# Nanobody variants against a bacterial heterodisulfide reductase

The target is a bacterial CoB--CoM heterodisulfide reductase, possibly a single domain of it. The site spans helices near both ends of the chain, a strand and neighbouring loops.

Target sequence: MNIKTMAEMTAEGTSPEILFWVGCAGSFDDRAQRITRAFATILQAAEISFAILGNEESCTGDPARRAGNEFLFQMSALQNIEVLNRYEIKKIVTACPHCFNTLKNEYPALGGNYEVIHHTQFLQELIDQGRLKLKEGGTFKGKKITYHDSCYMGRINGVYEAPRSVLAQLDADLVEMKRSRKNGLCCGAGGAQMWKEDEPGDKRINTERVEEALGTGAEAIVANCPFCITMLNDGVTAKEKQESVMVYDLSEMIVNNLQ

The binder is a nanobody, starting from this sequence: QVQLQESGGGLVQAGGSLRLSCAASGSTLAIDVMGWYRQAPGKEREFVAGIDYDGTTRYADSVKGRFTISRDNDTVYLQMNSLKPEDTAVYYCAASALPNFRDEDYYAYWGQGTQVTVSS

Folding the sequences together gives this model.
């Protein structure tokens, strides 16, 4: 890999324009690692000056805070803020909606003030600026694709159109699920915004969401959250459709369609 | 972008062996699946073998047990043993950033092909 860390760039006397926050999933989960590599490839193709923290990056503390452990959250957050401020980081991009929300909305109370962008928003920006050029007649032209809105990007942060604009640029035949945008299922683990089910816990959310996706007839489900991708893949496998319906991140799709 | 260059094709007698290589260059960091397709004269291009980033392999039924795909970073190899005249074809290297082995439409990058001819 020729991706530089902040430590390496600082040793060379250079600094990046944007920090790529990889996240816990992007460091350890196999699928999230591939998504991380895909997004890094896109940044290189667009000639964006970027770096990662590498070993200096720690968990944002999001899981601790959602579980009610405020002390552990603040300790994790302050550790990361110290590193980010030492490098004078201004702008952060991440592929994880959980990291996006925590860095953008929760770190400011602890002195961590950064411009935080989700990779779907950044991809839309790069395409709109002409810095990424996509093939005409690419992989997804005319293919039936459906989209899963994550809770953190959708209901919590109001981001719906950036990923859809990117899909339109791929000429995909986007078919919306029954519950989309504001009405989409929320996949928050221990999040305060999960509304309680009135029924006994008699089925998994990933199974119900996958049933909606399969109902569209789509050959692929697009999700821009490593946790949602895992959830959706599990549900597709439980329906024995893993050989015919795939789950993709936008970065993987774009890499396959770069001109 | 990604460029794929095949090598190792040629003429071989039936029952013989060949090893094809495909070197990927350019922006290869995101490549997930690499594989081989082949096209005999007058036939449609068909899947032969594929290998993903974690070493999982898939083979067409017609080559199972005779062909072995392997990968070393950005180079993929196809070891072809017990070759038959019906293996005669142009062999194309292909690559994708997507985890889809057999759907030809999902391979975004293709080599120029290398000829394999198996004589009686």
């Amino acid at each position: 890999m020729n991706i530089k860390t902040m430590a390496e760039m600082t040793a060379e006397g250079t600094s990046p324009e944007i920090l790529f926050w990889v996240g816990c999933a992007g460091s350890f989960d196999d699928r999230a690692q591939r998504i991380t590599r895909a997004f890094a490839t896109i940044l290189q193709a667009a000639e964006i000056s970027f770096a990662i923290l590498g070993n200096e990056e720690s968990c944002t503390g999001d899981p601790a805070r959602r579980a009610g452990n405020e002390f552990l959250f603040q300790m994790s957050a302050l550790q990361n803020i110290e590193v980010l401020n030492r490098y004078e980081i201004k702008k952060i991009v991440t592929a994880c909606p959980h990291c996006f929300n925590t860095l953008k909305n929760e770190y400011p109370a602890l002195g961590g003030n950064y411009e935080v962008i989700h990779h779907t928003q950044f991809l839309q920006e790069l395409i709109d600026q002409g810095r990424l050029k996509l093939k005409e007649g690419g992989t997804f032209k005319g293919k039936k694709i459906t989209y899963h809105d994550s809770c953190y990007m959708g209901r919590i942060n109001g981001v719906y159109e950036a990923p859809r604009s990117v899909l339109a640029q791929l000429d995909a035949d986007l078919v919306e699920m029954k519950r989309s945008r504001k009405n989409g299922l929320c996949c928050g683990a221990g999040g305060a915004q999960m509304w309680k089910e009135d029924e006994p816990g008699d089925k998994r959310i990933n199974t119900e969401r996958v049933e909606e996706a399969l109902g569209t007839g789509a050959e692929a489900i697009v999700a821009n959250c490593p946790f949602c991708i895992t959830m959706l893949n599990d549900g597709v496998t439980a329906k024995e459709k893993q050989e015919s319906v795939m789950v993709y991140d936008l970065s993987e799709m774009i890499v396959n369609n770069l001109q | 972008q990604v460029q794929l260059q095949e090598s190792g094709g040629g003429l071989v007698q039936a029952g013989g062996s060949l090893r094809l290589s495909c070197a990927a260059s350019g922006s290869t960091l995101a490549i997930d699946v690499m594989g081989w397709y082949r096209q005999a004269p007058g036939k449609e291009r068909e899947f032969v073998a594929g290998i993903d980033y974690d070493g999982t392999t898939r083979y067409a039924d017609s080559v199972k047990g005779r062909f072995t795909i392997s990968r070393d970073n950005d180079t993929v190899y196809l070891q072809m043993n017990s070759l038959k005249p019906e293996d005669t074809a142009v062999y194309y290297c292909a690559a994708s950033a997507l985890p889809n082995f057999r759907d030809e439409d999902y391979y975004a990058y293709w080599g120029q092909g290398t000829q394999v001819t198996v004589s009686s």

All structures and binding changes here are computed predictions, not observations. Residues are numbered sequentially along each chain, without an antibody numbering scheme. Each variant is made from the incumbent, the best design so far.

## L29Q/Y53N/Y106F

Problem: Does L29Q/Y53N/Y106F render the binder less effective at binding the target?

Solution: Yes, it is predicted to be less effective. In CDR3, Phe106 lacks tyrosine's hydroxyl and loses both the hydrogen bond to target Glu219 and the packing on Tyr248. In CDR2, Asn53 only grazes target Arg34, where tyrosine packed. In CDR1, Gln29 trades target Arg37 for a hydrogen bond to Thr41. Any of these could contribute, and the starting design stays.

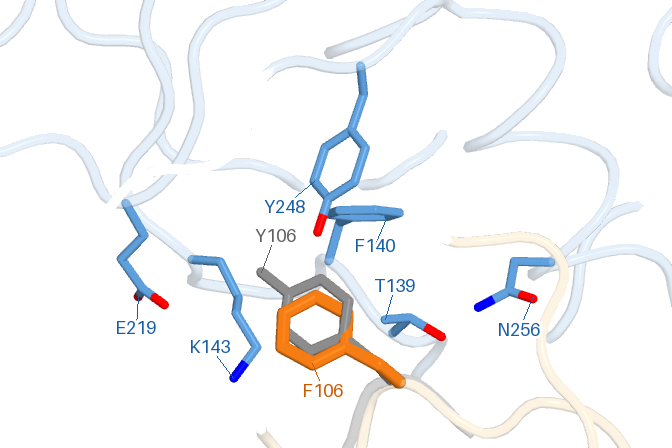
Y106F is shown near Glu219 and Tyr248, with the old side chain gray, the new one orange and target residues blue. Throughout, dashed lines are the polar contacts of just the one model drawn; the text goes by what most predictions agree on, which may be fewer bonds.

## A97K/N100W/Y109W

Problem: Characterise the effect of A97K/N100W/Y109W on binding to the target.

Solution: Very unfavourable: predicted binding suffers greatly, and the variant is dropped. All three mutations enlarge CDR3 residues, including Ala97, which sat against target Val255 and Asn256. Crowding is plausible, but no reliable complex emerges to show it.

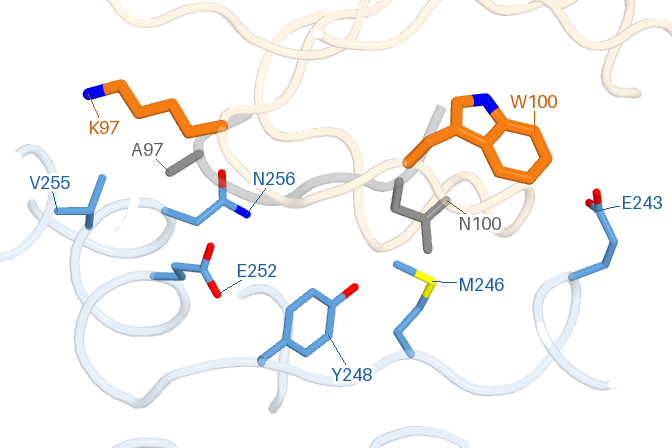
A97K and N100W are shown with target Met246, Tyr248, Val255 and Asn256.

## Y53H

Problem: If built, would Y53H beat the incumbent at binding the target?

Solution: Probably not; they are predicted to be about even. Histidine preserves the ring packing on target Arg34 and adds a hydrogen bond to Asp30, without evident benefit. Tyr53 stays.

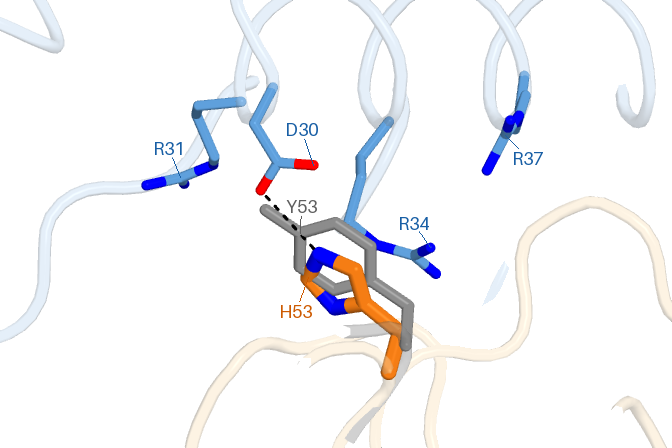
Y53H is shown with target Asp30, Arg34 and Arg37.

## L29F/A30G/A108K

Problem: Does L29F/A30G/A108K bind the target less or more avidly than the incumbent?

Solution: Far less avidly, by prediction, so it is discarded. Phe29 enlarges a residue that touched target Met1 and Arg37. Gly30 removes the methyl group that nestled against target Ala38, Thr41 and Val255. Lys108 brings bulk and positive charge near target Lys135. With no dependable pose, the cause remains open.

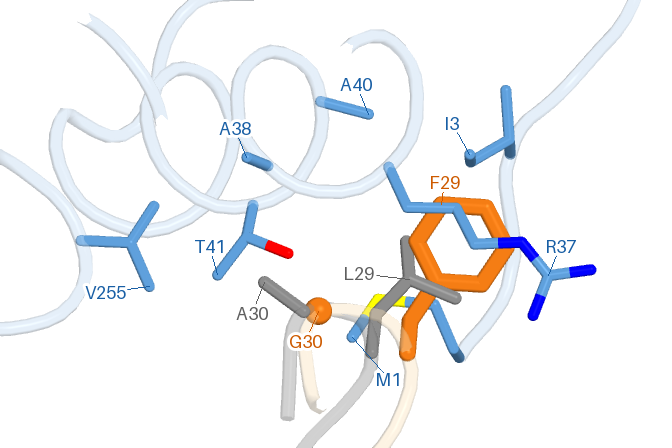
L29F and A30G are shown with target Met1, Arg37, Ala38, Thr41 and Val255.

## R58K

Problem: Does R58K make the binder less effective against the target?

Solution: No; it is modelled as about equally effective. Lysine keeps this CDR2 position's salt bridge to target Glu243, suggesting that either positive side chain serves. Arg58 stays.

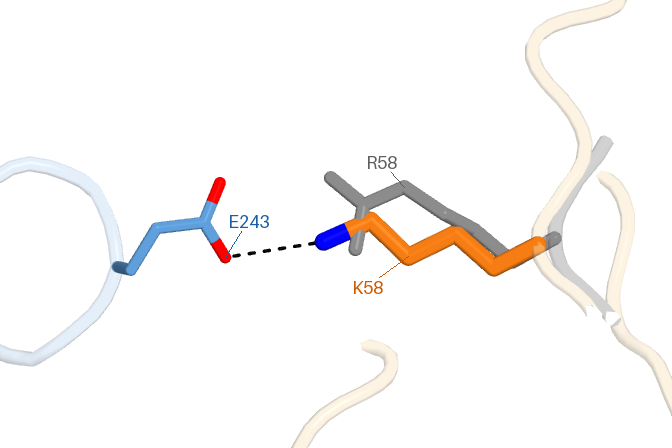
R58K is shown with target Glu243.

## A97N

Problem: How does A97N affect binding to the target?

Solution: Favourably: predicted binding improves. Asn97 retains alanine's packing on target Val255 and backbone hydrogen bond to Asn256, and now packs against Asn256 too. The modestly larger side chain probably fills this spot better, even though binder Leu98 leaves target Met253 and binder Tyr109 loses its hydrogen bond to Val255. This variant becomes the incumbent.

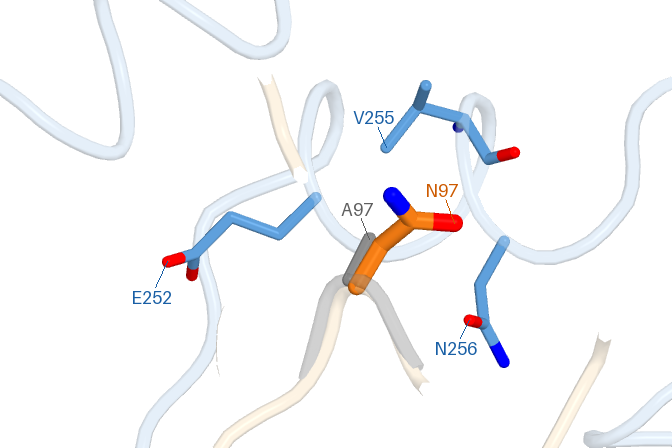
A97N is shown with target Glu252, Val255 and Asn256.

## L29V/Y53H/D103H

Problem: Would L29V/Y53H/D103H, if built, outdo the incumbent at binding the target?

Solution: Probably not; it is predicted to fall far short. The shorter Val29 shifts from target Ile3 and Arg37 to Thr41 and Val255. His53 packs on target Arg34, giving up the hydrogen bond that Tyr53 now makes to Arg37. In CDR3, His103 forfeits aspartate's salt bridge to target Lys143. Y53H alone was neutral earlier, so suspicion leans toward the other two mutations. None is kept.

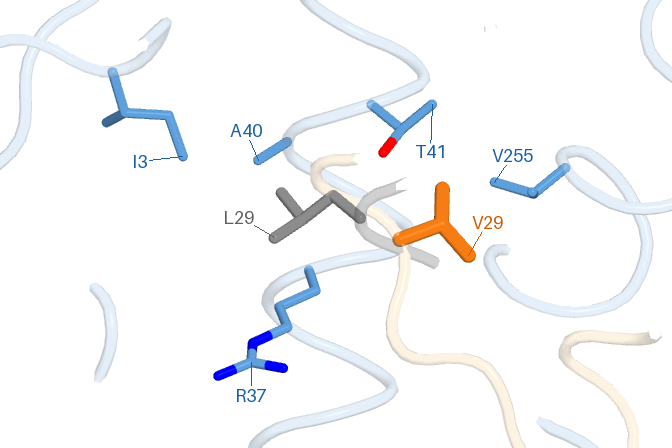
L29V is shown with target Ile3, Arg37, Thr41 and Val255.

## Y53E/P99W/N100H

Problem: Is Y53E/P99W/N100H a less or more avid binder than the incumbent?

Solution: More avid, the model predicts. Glu53 replaces tyrosine's contacts at target Arg37 with salt bridges to Arg34 and Arg37, matching their positive charge. Unlike proline, Trp99 has a backbone NH, which may explain its new backbone hydrogen bond to target Tyr248. It also packs on target Met246, as does His100, where asparagine hardly reached. The credit cannot be divided, and all three mutations carry forward.

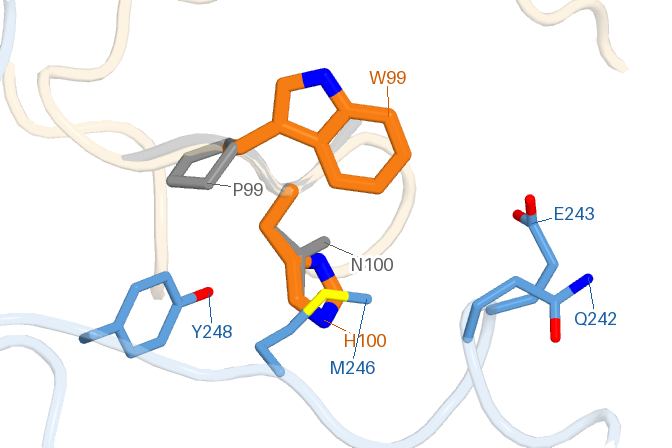
P99W and N100H are shown with target Met246 and Tyr248.

## D105L

Problem: Does D105L leave the binder less effective at binding the target?

Solution: Yes, predicted binding weakens. In CDR3, Leu105 keeps the backbone hydrogen bond to target Thr139 but loses the salt bridge and packing with Lys143. A neutral, greasy side chain seems a poor partner for that lysine, and Asp105 stays.

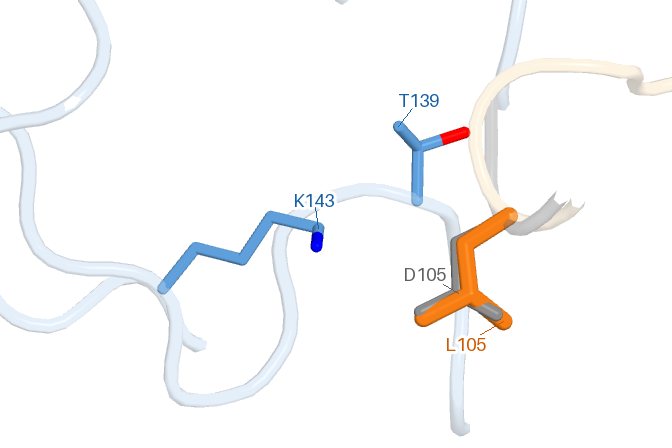
D105L is shown with target Thr139 and Lys143.

## A108L

Problem: Characterise what A108L does to target binding.

Solution: It is strongly unfavourable: computed binding drops sharply. Leu108 still packs on target Asn256 but loses the backbone hydrogen bond to Lys135. Over in CDR1, Leu29 leaves target Arg37 and Ala30 leaves Ala38, suggesting that the extra bulk in CDR3 shifts the whole binder. Ala108 stays.

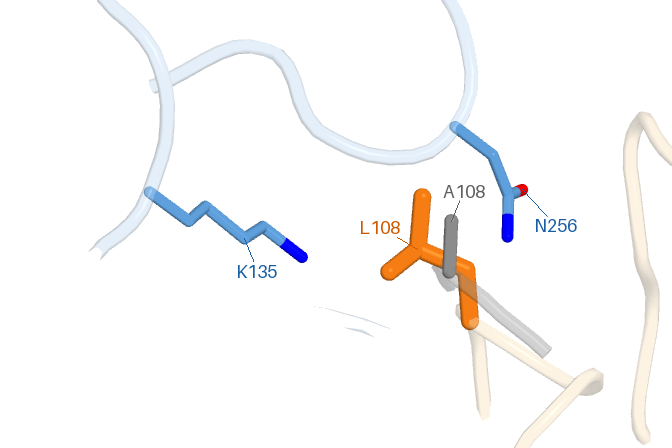
A108L is shown with target Lys135 and Asn256.

## S27E/L29F/W99Y

Problem: Assuming S27E/L29F/W99Y were built, would it beat the incumbent at binding the target?

Solution: Most likely yes, by prediction. Phe29 keeps leucine's contacts with target Arg37 and spreads its ring onto Met1 and Ile3. Tyr99 reproduces tryptophan's contacts, while Glu27 in CDR1 finds no lasting partner. Phe29's broader hydrophobic packing is the likeliest reason, though untested alone; its earlier failure may reflect the accompanying mutations. This variant becomes the incumbent.

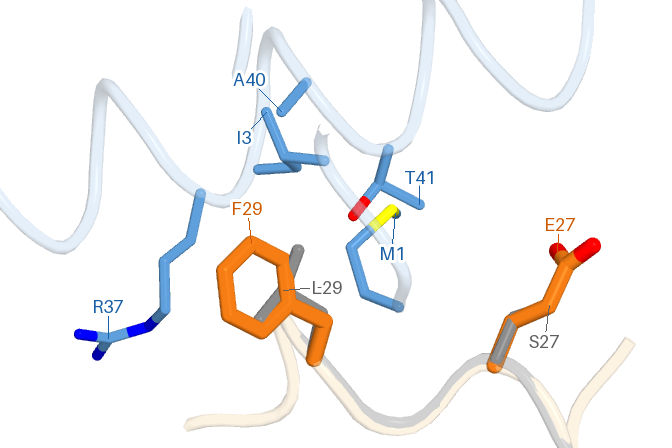
L29F and S27E are shown with target Met1, Ile3 and Arg37.

## N97A/D105P/Y106R

Problem: Does N97A/D105P/Y106R hold the target less or more avidly than the incumbent?

Solution: Much less avidly, in the prediction, and no trustworthy pose is found. Ala97 undoes an earlier gain, Pro105 removes a charge partner of target Lys143, and Arg106 replaces the ring lying on Thr139, Phe140, Lys143 and Tyr248. Together they may unseat CDR3. The incumbent stands.

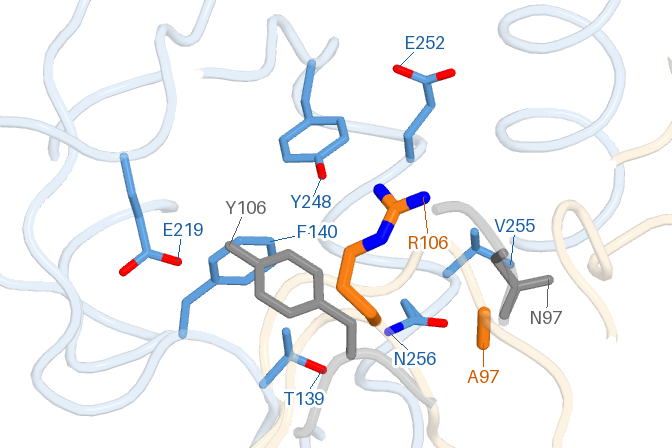
Y106R and N97A are overlaid on the incumbent's pose, with target Phe140, Glu219, Tyr248 and Asn256.

## F29L/E53Y/N97A

Problem: Does F29L/E53Y/N97A render the binder less effective against the target?

Solution: Yes, less effective, as modelled. All three mutations restore starting residues. Leu29 loses target Met1 and Ile3, Tyr53 packs on Arg37 without glutamate's salt bridges, and Ala97 loses Val255. These losses fit the earlier gains without separating their shares. The incumbent stays.

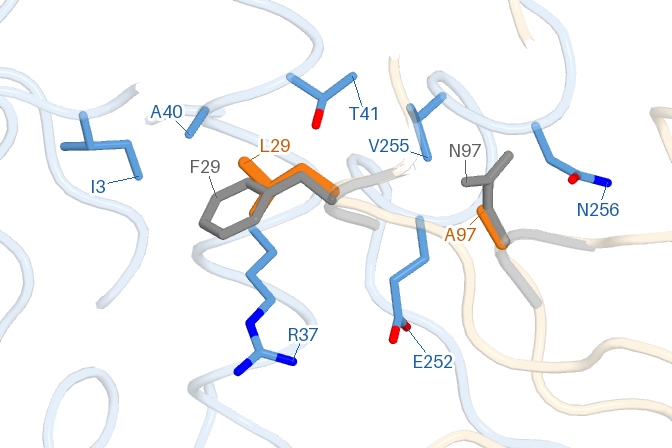
F29L and N97A are shown with target Ile3, Arg37, Val255 and Asn256.

## F29W/S96K/D105E

Problem: What is the effect of F29W/S96K/D105E on binding to the target?

Solution: Very unfavourable: predicted binding suffers badly, so the variant is rejected. Trp29 may be too large for the patch at target Met1 and Ile3. Lys96 puts a long, charged chain where a CDR3 serine brushed target Asn256, and Glu105 lengthens a partner of Lys143. Without a credible complex, none can be singled out.

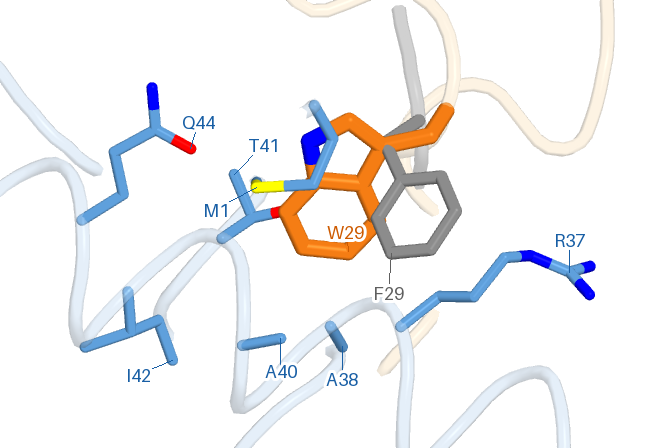
F29W is overlaid on the incumbent's pose, with target Met1, Arg37 and Thr41.

## R58G/S96T/D105F

Problem: If built, would R58G/S96T/D105F beat the incumbent at binding the target?

Solution: Probably not; it is expected to fall far short and is not kept. Gly58 and Phe105 remove charges that paired with target Glu243 and Lys143, while Thr96 adds a branch near Asn256. The lost salt bridges are a reasonable explanation, but no convincing pose is available to check it.

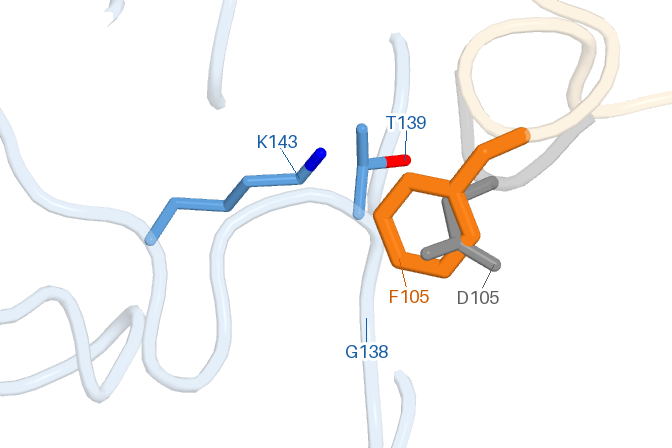
D105F is shown with target Gly138, Thr139 and Lys143.

## What this target wants from a binder

The best design carries S27E/L29F/Y53E/A97N/P99Y/N100H and is predicted to bind far better than the start.

Final sequence: QVQLQESGGGLVQAGGSLRLSCAASGETFAIDVMGWYRQAPGKEREFVAGIDEDGTTRYADSVKGRFTISRDNDTVYLQMNSLKPEDTAVYYCAASNLYHFRDEDYYAYWGQGTQVTVSS

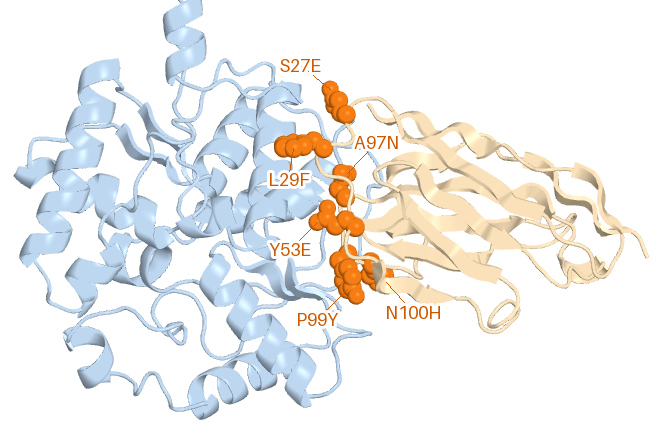
The final complex shows the target in pale blue and the binder in pale orange, with side chains changed from the start as orange spheres.

The predictions favor a CDR3 fitted closely around target Tyr248 and Asn256. Single mutations support asparagine over alanine at binder position 97, aspartate over leucine at 105, and alanine over leucine at 108. Binder Tyr106 supplies a ring against target Phe140 and Tyr248 and a hydroxyl for Glu219, while binder Leu98, never varied, packs alongside. An aromatic residue at 99 appears to suit target Met246.

Elsewhere they favor complementary charge: binder Glu53, with Asp32 and Asp54, at the target's Arg34 and Arg37 patch, Asp103 joining Asp105 at Lys143, and arginine or lysine at 58 facing Glu243. Phenylalanine at 29 covers target Met1 and Ile3. The support for Phe29, Glu53, Tyr99, Asp103 and Tyr106 comes only from combined mutations.

The predictions argue against extra bulk at 108 and against removing the acid at 105. More tentatively, they discourage replacing Tyr106, introducing lysine at 96 or 97, and enlarging position 29 to tryptophan.